# Designing a minibinder for a Delftia YpsA SLOG family protein

The target is a YpsA SLOG family protein from Delftia, possibly a single domain of it: MALTLLEHSSSGYVGRTFANATSADLTLAFACDFTTAGEKLTARSAASRLVRLRLQEDADPAESAACVLRAKGVRPLQSVNIAGNGLYTLVQYGWTQARINQWVYDVLKLVHHTADLRAVRSGGQTGVDLAGLVAGCALGLPTTGLFPRGFRQRDAEGTDISRRAEDLRTEITGWVNALRR

The starting design is a 75-residue minibinder: MSEEDRELIREIRRLYAEKYGPRLDADRLERDLAAAVKVNRLLYADDPDFTFEEFRRLVLAFAERVADTAIRASQ

Folding the sequences together gives this model.
Amino acid sequence: MALTLLEHSSSGYVGRTFANATSADLTLAFACDFTTAGEKLTARSAASRLVRLRLQEDADPAESAACVLRAKGVRPLQSVNIAGNGLYTLVQYGWTQARINQWVYDVLKLVHHTADLRAVRSGGQTGVDLAGLVAGCALGLPTTGLFPRGFRQRDAEGTDISRRAEDLRTEITGWVNALRR
Amino acid sequence: MSEEDRELIREIRRLYAEKYGPRLDADRLERDLAAAVKVNRLLYADDPDFTFEEFRRLVLAFAERVADTAIRASQ
């Protein structure tokens, strides 16, 4: 598993969000709710290199993958940053971590096998960010999580927590093994 | 999905199931191919010069990448 877990020097979310968005060719933002502070920060950080992918009950991963592939335009699509709602937002819409893991994987599998992605990255938050790391690892791609200092996340109840890299690696490995591949 | 697309999927599934045997989940490949067909039809829906021959090449390339990834994951 080619997983790299890094900390930004800041324990806040702004610095690592900007760093992740500017370190990839395109940011894919998966969300049920694009009006959150986190999604607004992602949009500012990614600017014109952003594709918004709405999460809804009757959505089709092929349609989301086609959206990504159209946004590639004339430039090569080699690396993607995965952003989107945290688990504390997703649970309000009936999405579990397992469900978002599977969704992001289904989309990225189609993108990767069509466009031959080289790398995946995310900010490491619960929900979509974590799903991006799981998907990148499951596809055998170089995968980077650039977290706030302390490997900061916010859980489903909205509580800020600090993680250990070892525990994150164990969790991500478990999610990769739980994917319907 | 057209009958022509379904025939292509069945052909590729059969060829890859024979080539890789039990190392490749043919049912899963078929589901992935159906999704890939949809992706390529969406991407090229407005291109009148896009041929079935070119479409077939893209779906075959997709199948090879899926198979390669699956074989590596089983090692």
């Amino acid at each position: 598993m080619a997983l790299t877990l890094l900390e930004h020097s800041s324990s806040g979310y702004v610095g690592r969000t900007f760093a992740n968005a500017t370190s990839a060719d395109l940011t894919l933002a998966f969300a049920c709710d694009f009006t959150t502070a986190g999604e607004k920060l992602t949009a500012r950080s990614a600017a014109s290199r952003l594709v918004r992918l709405r999460l809804q009950e009757d959505a089709d991963p092929a349609e989301s993958a086609a959206c990504v592939l159209r946004a590639k335009g004339v430039r090569p699509l080699q690396s993607v940053n995965i952003a989107g709602n945290g688990l504390y937002t997703l649970v309000q819409y009936g999405w579990t971590q397992a469900r978002i893991n599977q969704w992001v994987y289904d989309v990225l599998k189609l993108v990767h096998h069509t466009a031959d992605l080289r790398a995946v990255r995310s900010g490491g938050q619960t929900g979509v960010d974590l799903a991006g790391l799981v998907a990148g690892c499951a596809l055998g791609l170089p995968t980077t999580g650039l977290f706030p200092r302390g490997f900061r996340q916010r859980d489903a109840e909205g509580t800020d927590i600090s993680r250990r890299a070892e525990d994150l690696r164990t969790e991500i490995t478990g999610w990769v093994n739980a994917l319907r591949r | 999905m057209s009958e022509e697309d379904r025939e292509l999927i069945r052909e590729i599934r059969r060829l890859y199931a024979e080539k890789y045997g039990p190392r490749l989940d043919a049912d899963r490949l078929e589901r992935d191919l159906a999704a890939a067909v949809k992706v390529n039809r969406l991407l090229y829906a407005d291109d009148p010069d896009f041929t079935f021959e070119e479409f077939r090449r893209l779906v075959l390339a997709f199948a090879e990448r899926v198979a390669d990834t699956a074989i590596r994951a089983s090692q």

The site is mostly helical. The binder's second helix lies across target A62, A66, L69 and L110, with salt bridges from binder K38 to target D60 and binder D32 to target K109. Its third helix rests against target H113.

All structures and affinity changes here are computed by a model, not measured. Each candidate carries substitutions in the binder and is compared with the reference, the best design so far.

1. R28K + A61E + V66I: predicted affinity falls. Binder K28 remains near the like charge of target K109 but lacks arginine's hydrogen bonds to the target backbone at R180 and R181. Binder E61 makes no lasting contact, and I66 meets target H113 as valine did. The lost bonds may be the cost, though no substitution is isolated. The starting design remains the reference.

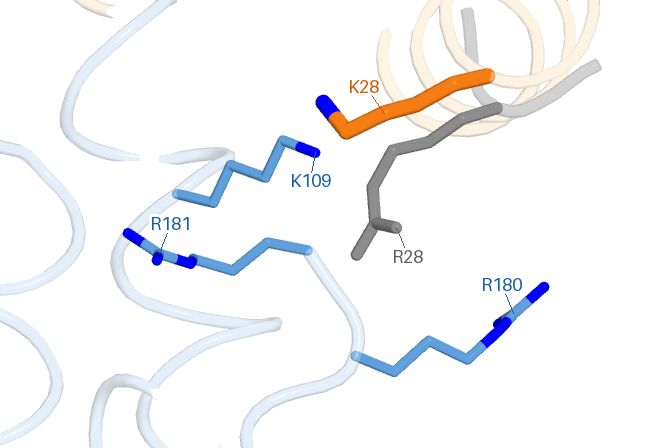
R28K near target K109, R180 and R181, with the old side chain gray, the new one orange and target residues blue. Dashes in these pictures mark polar contacts in a single prediction; the text counts only contacts that most of the models share.

2. V59M + V66I raises predicted affinity and becomes the reference. Binder I66 brings a little more nonpolar surface to target H113, while M59 stays off the target. Elsewhere, binder N40 gains a hydrogen bond to target T114, and binder D32 settles against target H113. A subtle repacking seems plausible, but neither substitution can be credited alone.

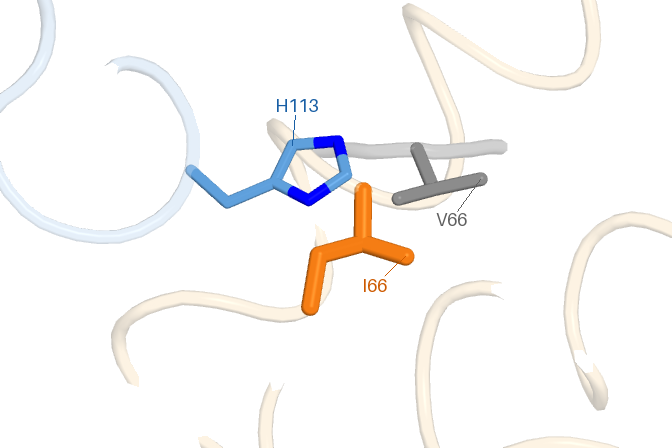
V66I beside target H113.

3. With N40Q, predicted affinity rises, and the substitution is kept. Both amides hydrogen-bond to target T114 from the second helix, so the contacts do not explain the gain. Glutamine is one methylene longer and may reach its partner with less strain.

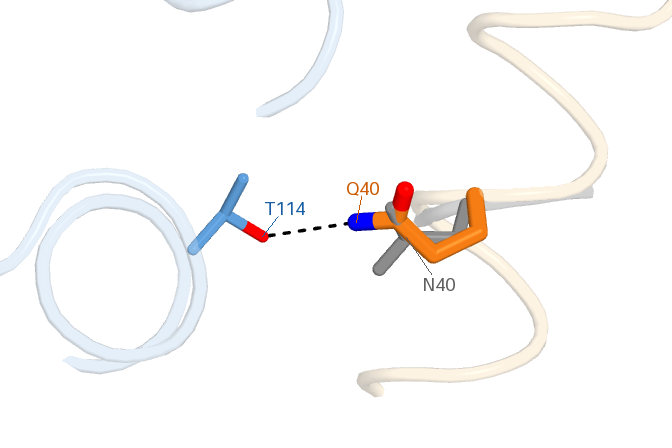
N40Q beside target T114.

4. R23A sends predicted affinity sharply down and is not kept. Neither residue at this loop position holds a contact with the target, yet binder Q40 loses its bond to target T114, and binder D32 leaves target H113. The effect appears indirect, perhaps through how the helices sit.

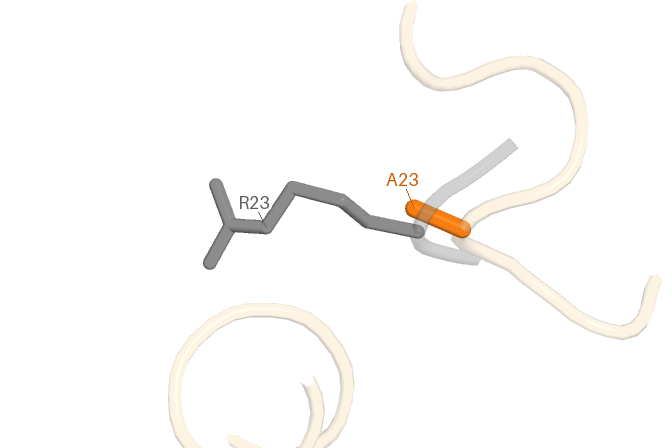
R23A, with no target residue close enough to draw.

5. V39L brings a large fall in predicted affinity, so valine stays. On the second helix, valine nestles against target A62 and L110. Leucine keeps L110 but trades A62 for target A65, A66 and L69, and the neighbouring binder Q40 loses its bond to target T114. The longer side chain probably pries at a close fit: touching more residues need not mean fitting better.

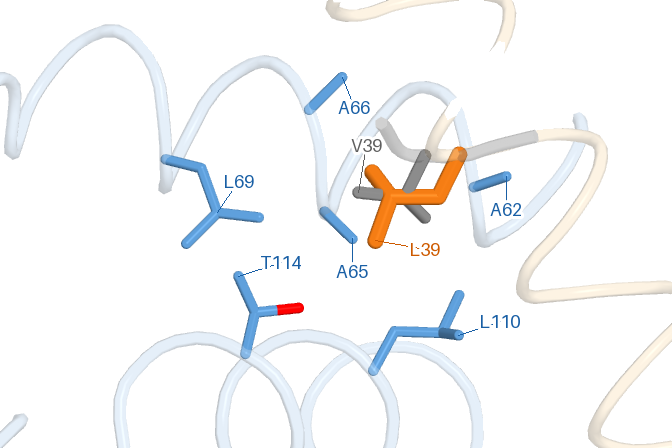
V39L among target A62, A65, A66, L69, L110 and T114.

6. For R23A + A36T + F55L, predicted affinity rises, giving a new reference. Binder A36 only grazed target L110, whereas threonine's hydroxyl hydrogen-bonds to target H113. Binder positions 23 and 55 have no stable target contact before or after. The new bond is an attractive explanation, although it is not tested separately. R23A, costly alone, is carried forward here, so its effect may depend on its partners.

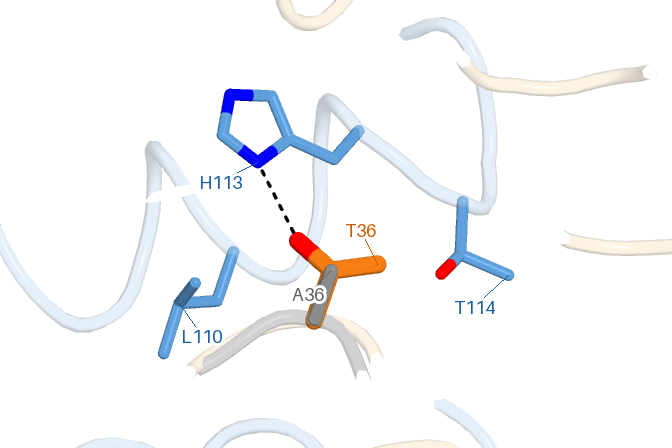
A36T near target L110, H113 and T114.

7. A35L + T69Y lowers predicted affinity and is set aside. Binder L35 contacts target L110, as alanine did. On the third helix, tyrosine gives up threonine's hydrogen bond and packing with target H113, instead bonding to target Y105 and lying against K109 and L139. Binder T36 also loses its bond to that histidine. Added bulk at either position may disturb the fit.

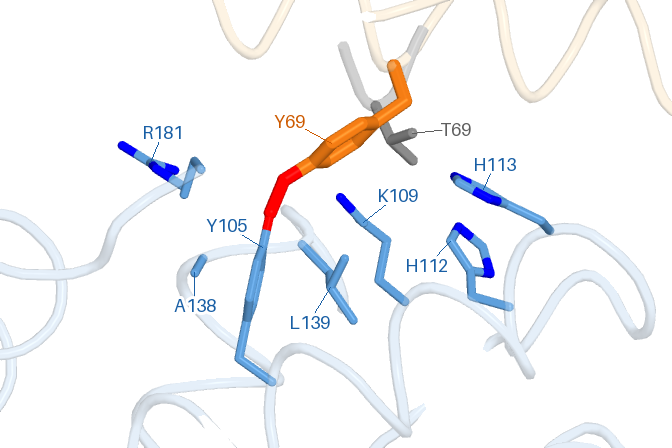
T69Y near target Y105, K109, H113 and L139.

8. Predicted affinity falls steeply with A35L + F62V + Q75Y, leaving the reference in place. Binder L35 still meets target L110, the smaller V62 moves from target T114 to H113, and the terminal Y75 loses glutamine's faint contact with target R181. Binder R65 no longer bonds to the backbone of target H112. A35L is shared with candidate 7, which makes it suspect without proving it responsible.

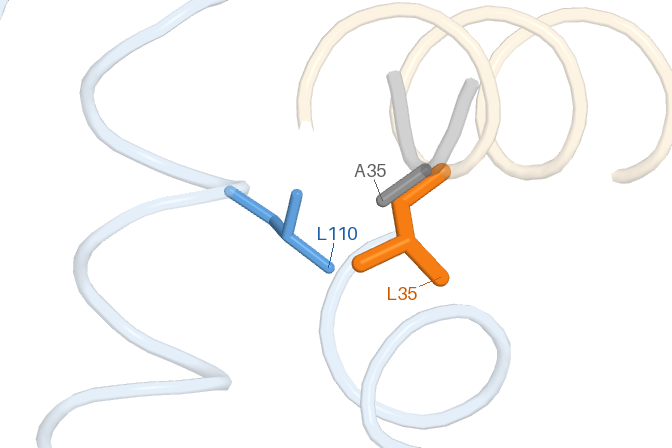
A35L beside target L110.

9. R65W + A73S causes a large fall in predicted affinity and is discarded. From the third helix, binder R65 hydrogen-bonds to the backbone of target H112 and H113 and forms a salt bridge with target D116. Tryptophan keeps none of this and lies against target K109 and L139 as the binder shifts position. Binder S73 hydrogen-bonds to target R181, where alanine simply packed. Losing the arginine is the likelier cause.

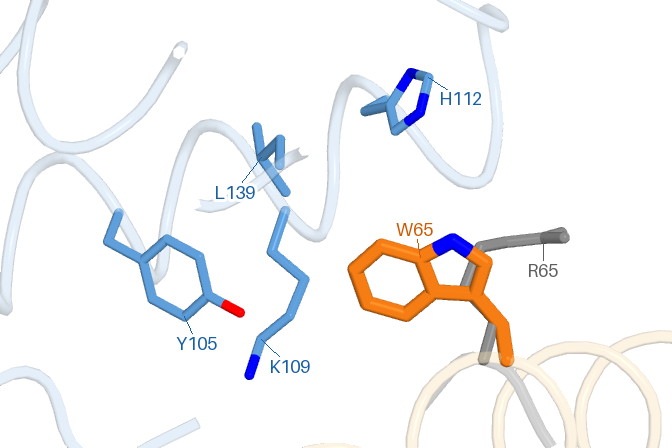
R65W near target Y105, K109, H112 and L139, with the old binder laid onto the new pose.

10. With R65H, predicted affinity falls, and arginine is retained. Histidine keeps the backbone bond to target H112 but loses the one to H113 and the salt bridge to D116. This lone substitution suggests that reach and positive charge matter here, since histidine is shorter and mostly neutral.

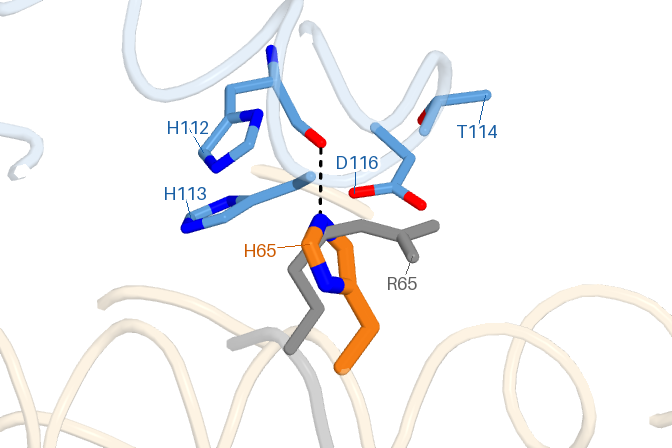
R65H beside target H112, H113, T114 and D116.

11. T36I + L42V + Q75I drops predicted affinity far below the reference and is rejected. Binder I36 presses against target L110, H113 and T114 but has no hydroxyl for a hydrogen bond, and binder Q40 loses its bond to target T114. The shorter binder V42 no longer reaches target A62, and I75 makes no lasting contact. Crowding at position 36 could contribute, but the effects cannot be separated.

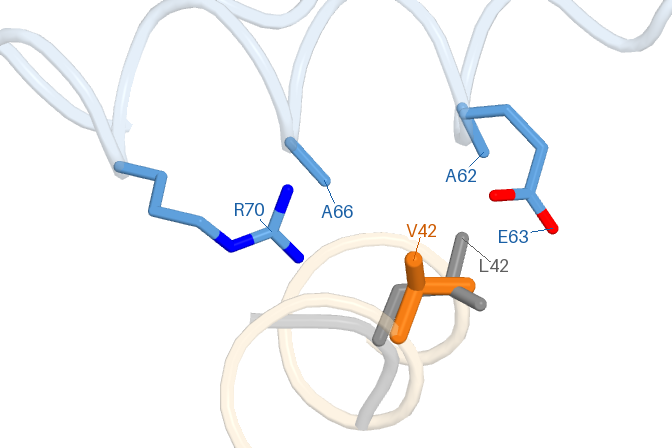
L42V near target A62, E63, A66 and R70.

12. F62L leaves predicted affinity about level, so the reference stands. Leucine rests on target T114 from the third helix, just as phenylalanine does, suggesting that an aromatic ring is unnecessary. Binder R65 loses its backbone bond to target H112, and binder T69 its bond to target H113, at little apparent cost.

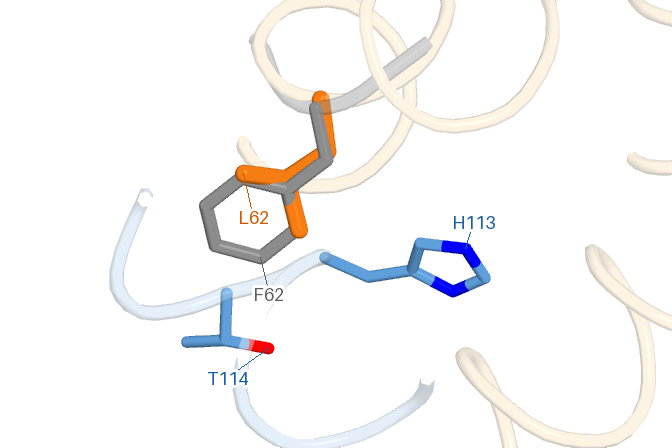
F62L beside target H113 and T114.

13. Predicted affinity hardly moves with A35G, which is not adopted. Alanine's methyl group sits against target L110, while glycine only brushes target A62 and L110. That methyl contact seems to contribute little.

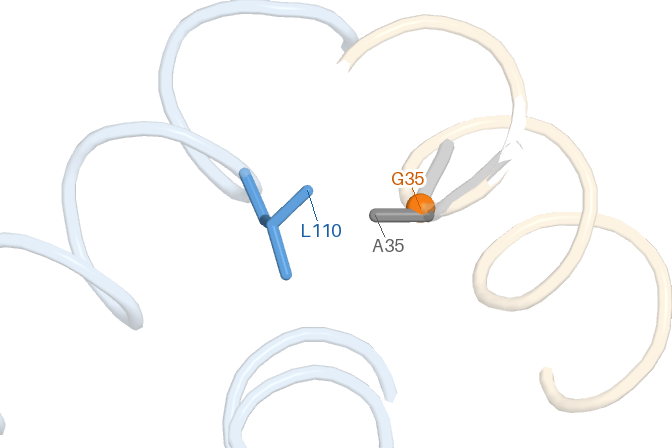
A35G beside target L110.

14. R65Q + I66L makes predicted affinity fall, and the reference holds. Like histidine, glutamine keeps the backbone bond to target H112 but loses the H113 bond and the D116 salt bridge. Binder L66 still contacts target H113, while binder Q40 loses its bond to target T114. The result fits a need for arginine at 65, though I66L may share the cost.

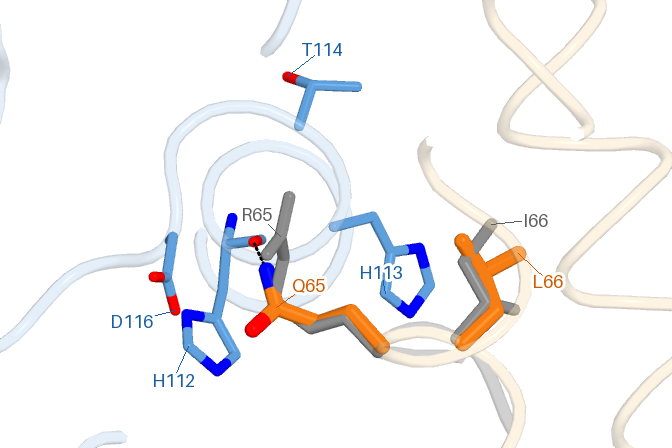
R65Q + I66L near target H112, H113, T114 and D116.

15. L42K gives essentially the same predicted affinity and is not carried forward. Leucine, on the second helix, covers target A62, E63 and A66. Lysine gives up A66 but forms salt bridges with target D60 and E63. Exposed charges pay for shedding water, so these pairings may only offset the lost packing.

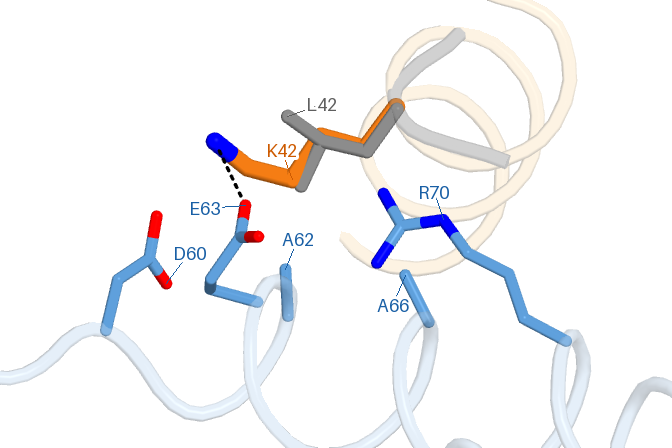
L42K near target D60, A62, E63, A66 and R70.

16. With T69D, predicted affinity is about unchanged, and threonine stays. Aspartate preserves the hydrogen bond to target H113 without threonine's packing, so either small polar residue seems to serve. Binder T36 loses its own bond to that histidine, suggesting that this bond is not indispensable.

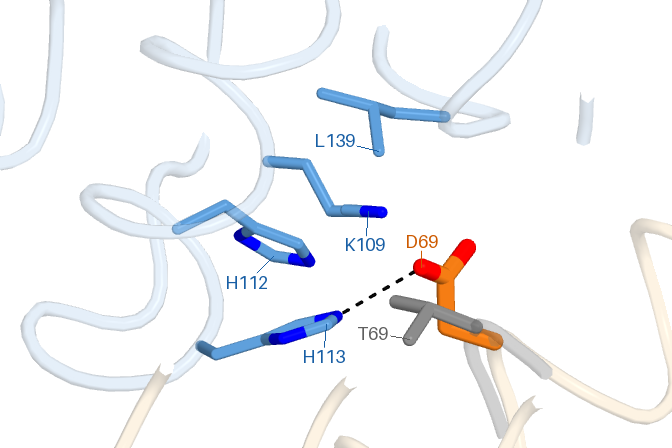
T69D near target K109, H112, H113 and L139.

17. I66F + R72N produces a steep fall in predicted affinity and is dropped. Binder F66 still meets target H113, but binder D32 and T36 lose their hold on it, and binder Q40 loses target T114. The short N72 cannot replace arginine's contact with target L139 and G140. Crowding by the ring, lost reach at 72, or both could be responsible.

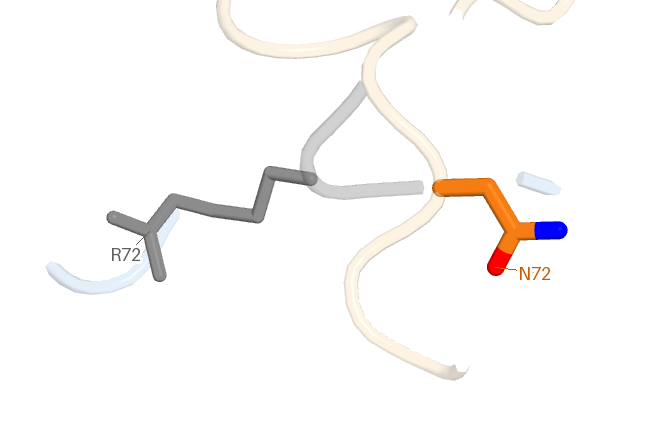
R72N, with the old binder laid onto the new pose and no target residue close enough to draw.

The best design overall is candidate 6, which carries R23A + A36T + N40Q + F55L + V59M + V66I: MSEEDRELIREIRRLYAEKYGPALDADRLERDLAATVKVQRLLYADDPDFTFEELRRLMLAFAERIADTAIRASQ

Its predicted affinity is far above that of the starting design, and its interface is modelled with confidence.

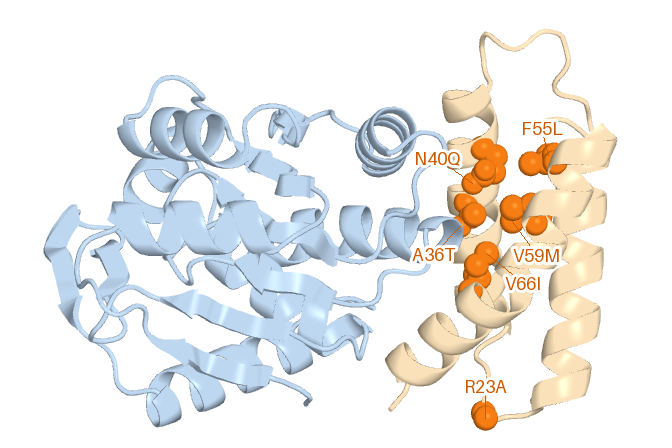
The final complex, with the target pale blue, the binder pale orange and side chains that differ from the start as orange spheres.

The predictions favor a binder that combines compact nonpolar packing with polar contacts around target H112, H113, T114 and D116. The clearest preferences, each from a lone substitution, are valine at binder 39 against target A62 and L110, glutamine at 40 for target T114, and arginine at 65 for the target backbone and D116. With less certainty, they favor threonine at binder 36 and isoleucine at 66 beside target H113, and arginine at 28 and 72 toward target R181 and L139. Binder D32, K38 and L43 also line the interface but were never varied.

There is more freedom elsewhere in the binder: 35 accepts alanine or glycine, 42 leucine or lysine, 62 phenylalanine or leucine, and 69 threonine or aspartate. The predictions argue against lengthening 39 or replacing R65 and, more tentatively, against bulky residues at 35, 36, 66 and 69. They also warn against treating residues away from the target, such as binder 23, as free to change.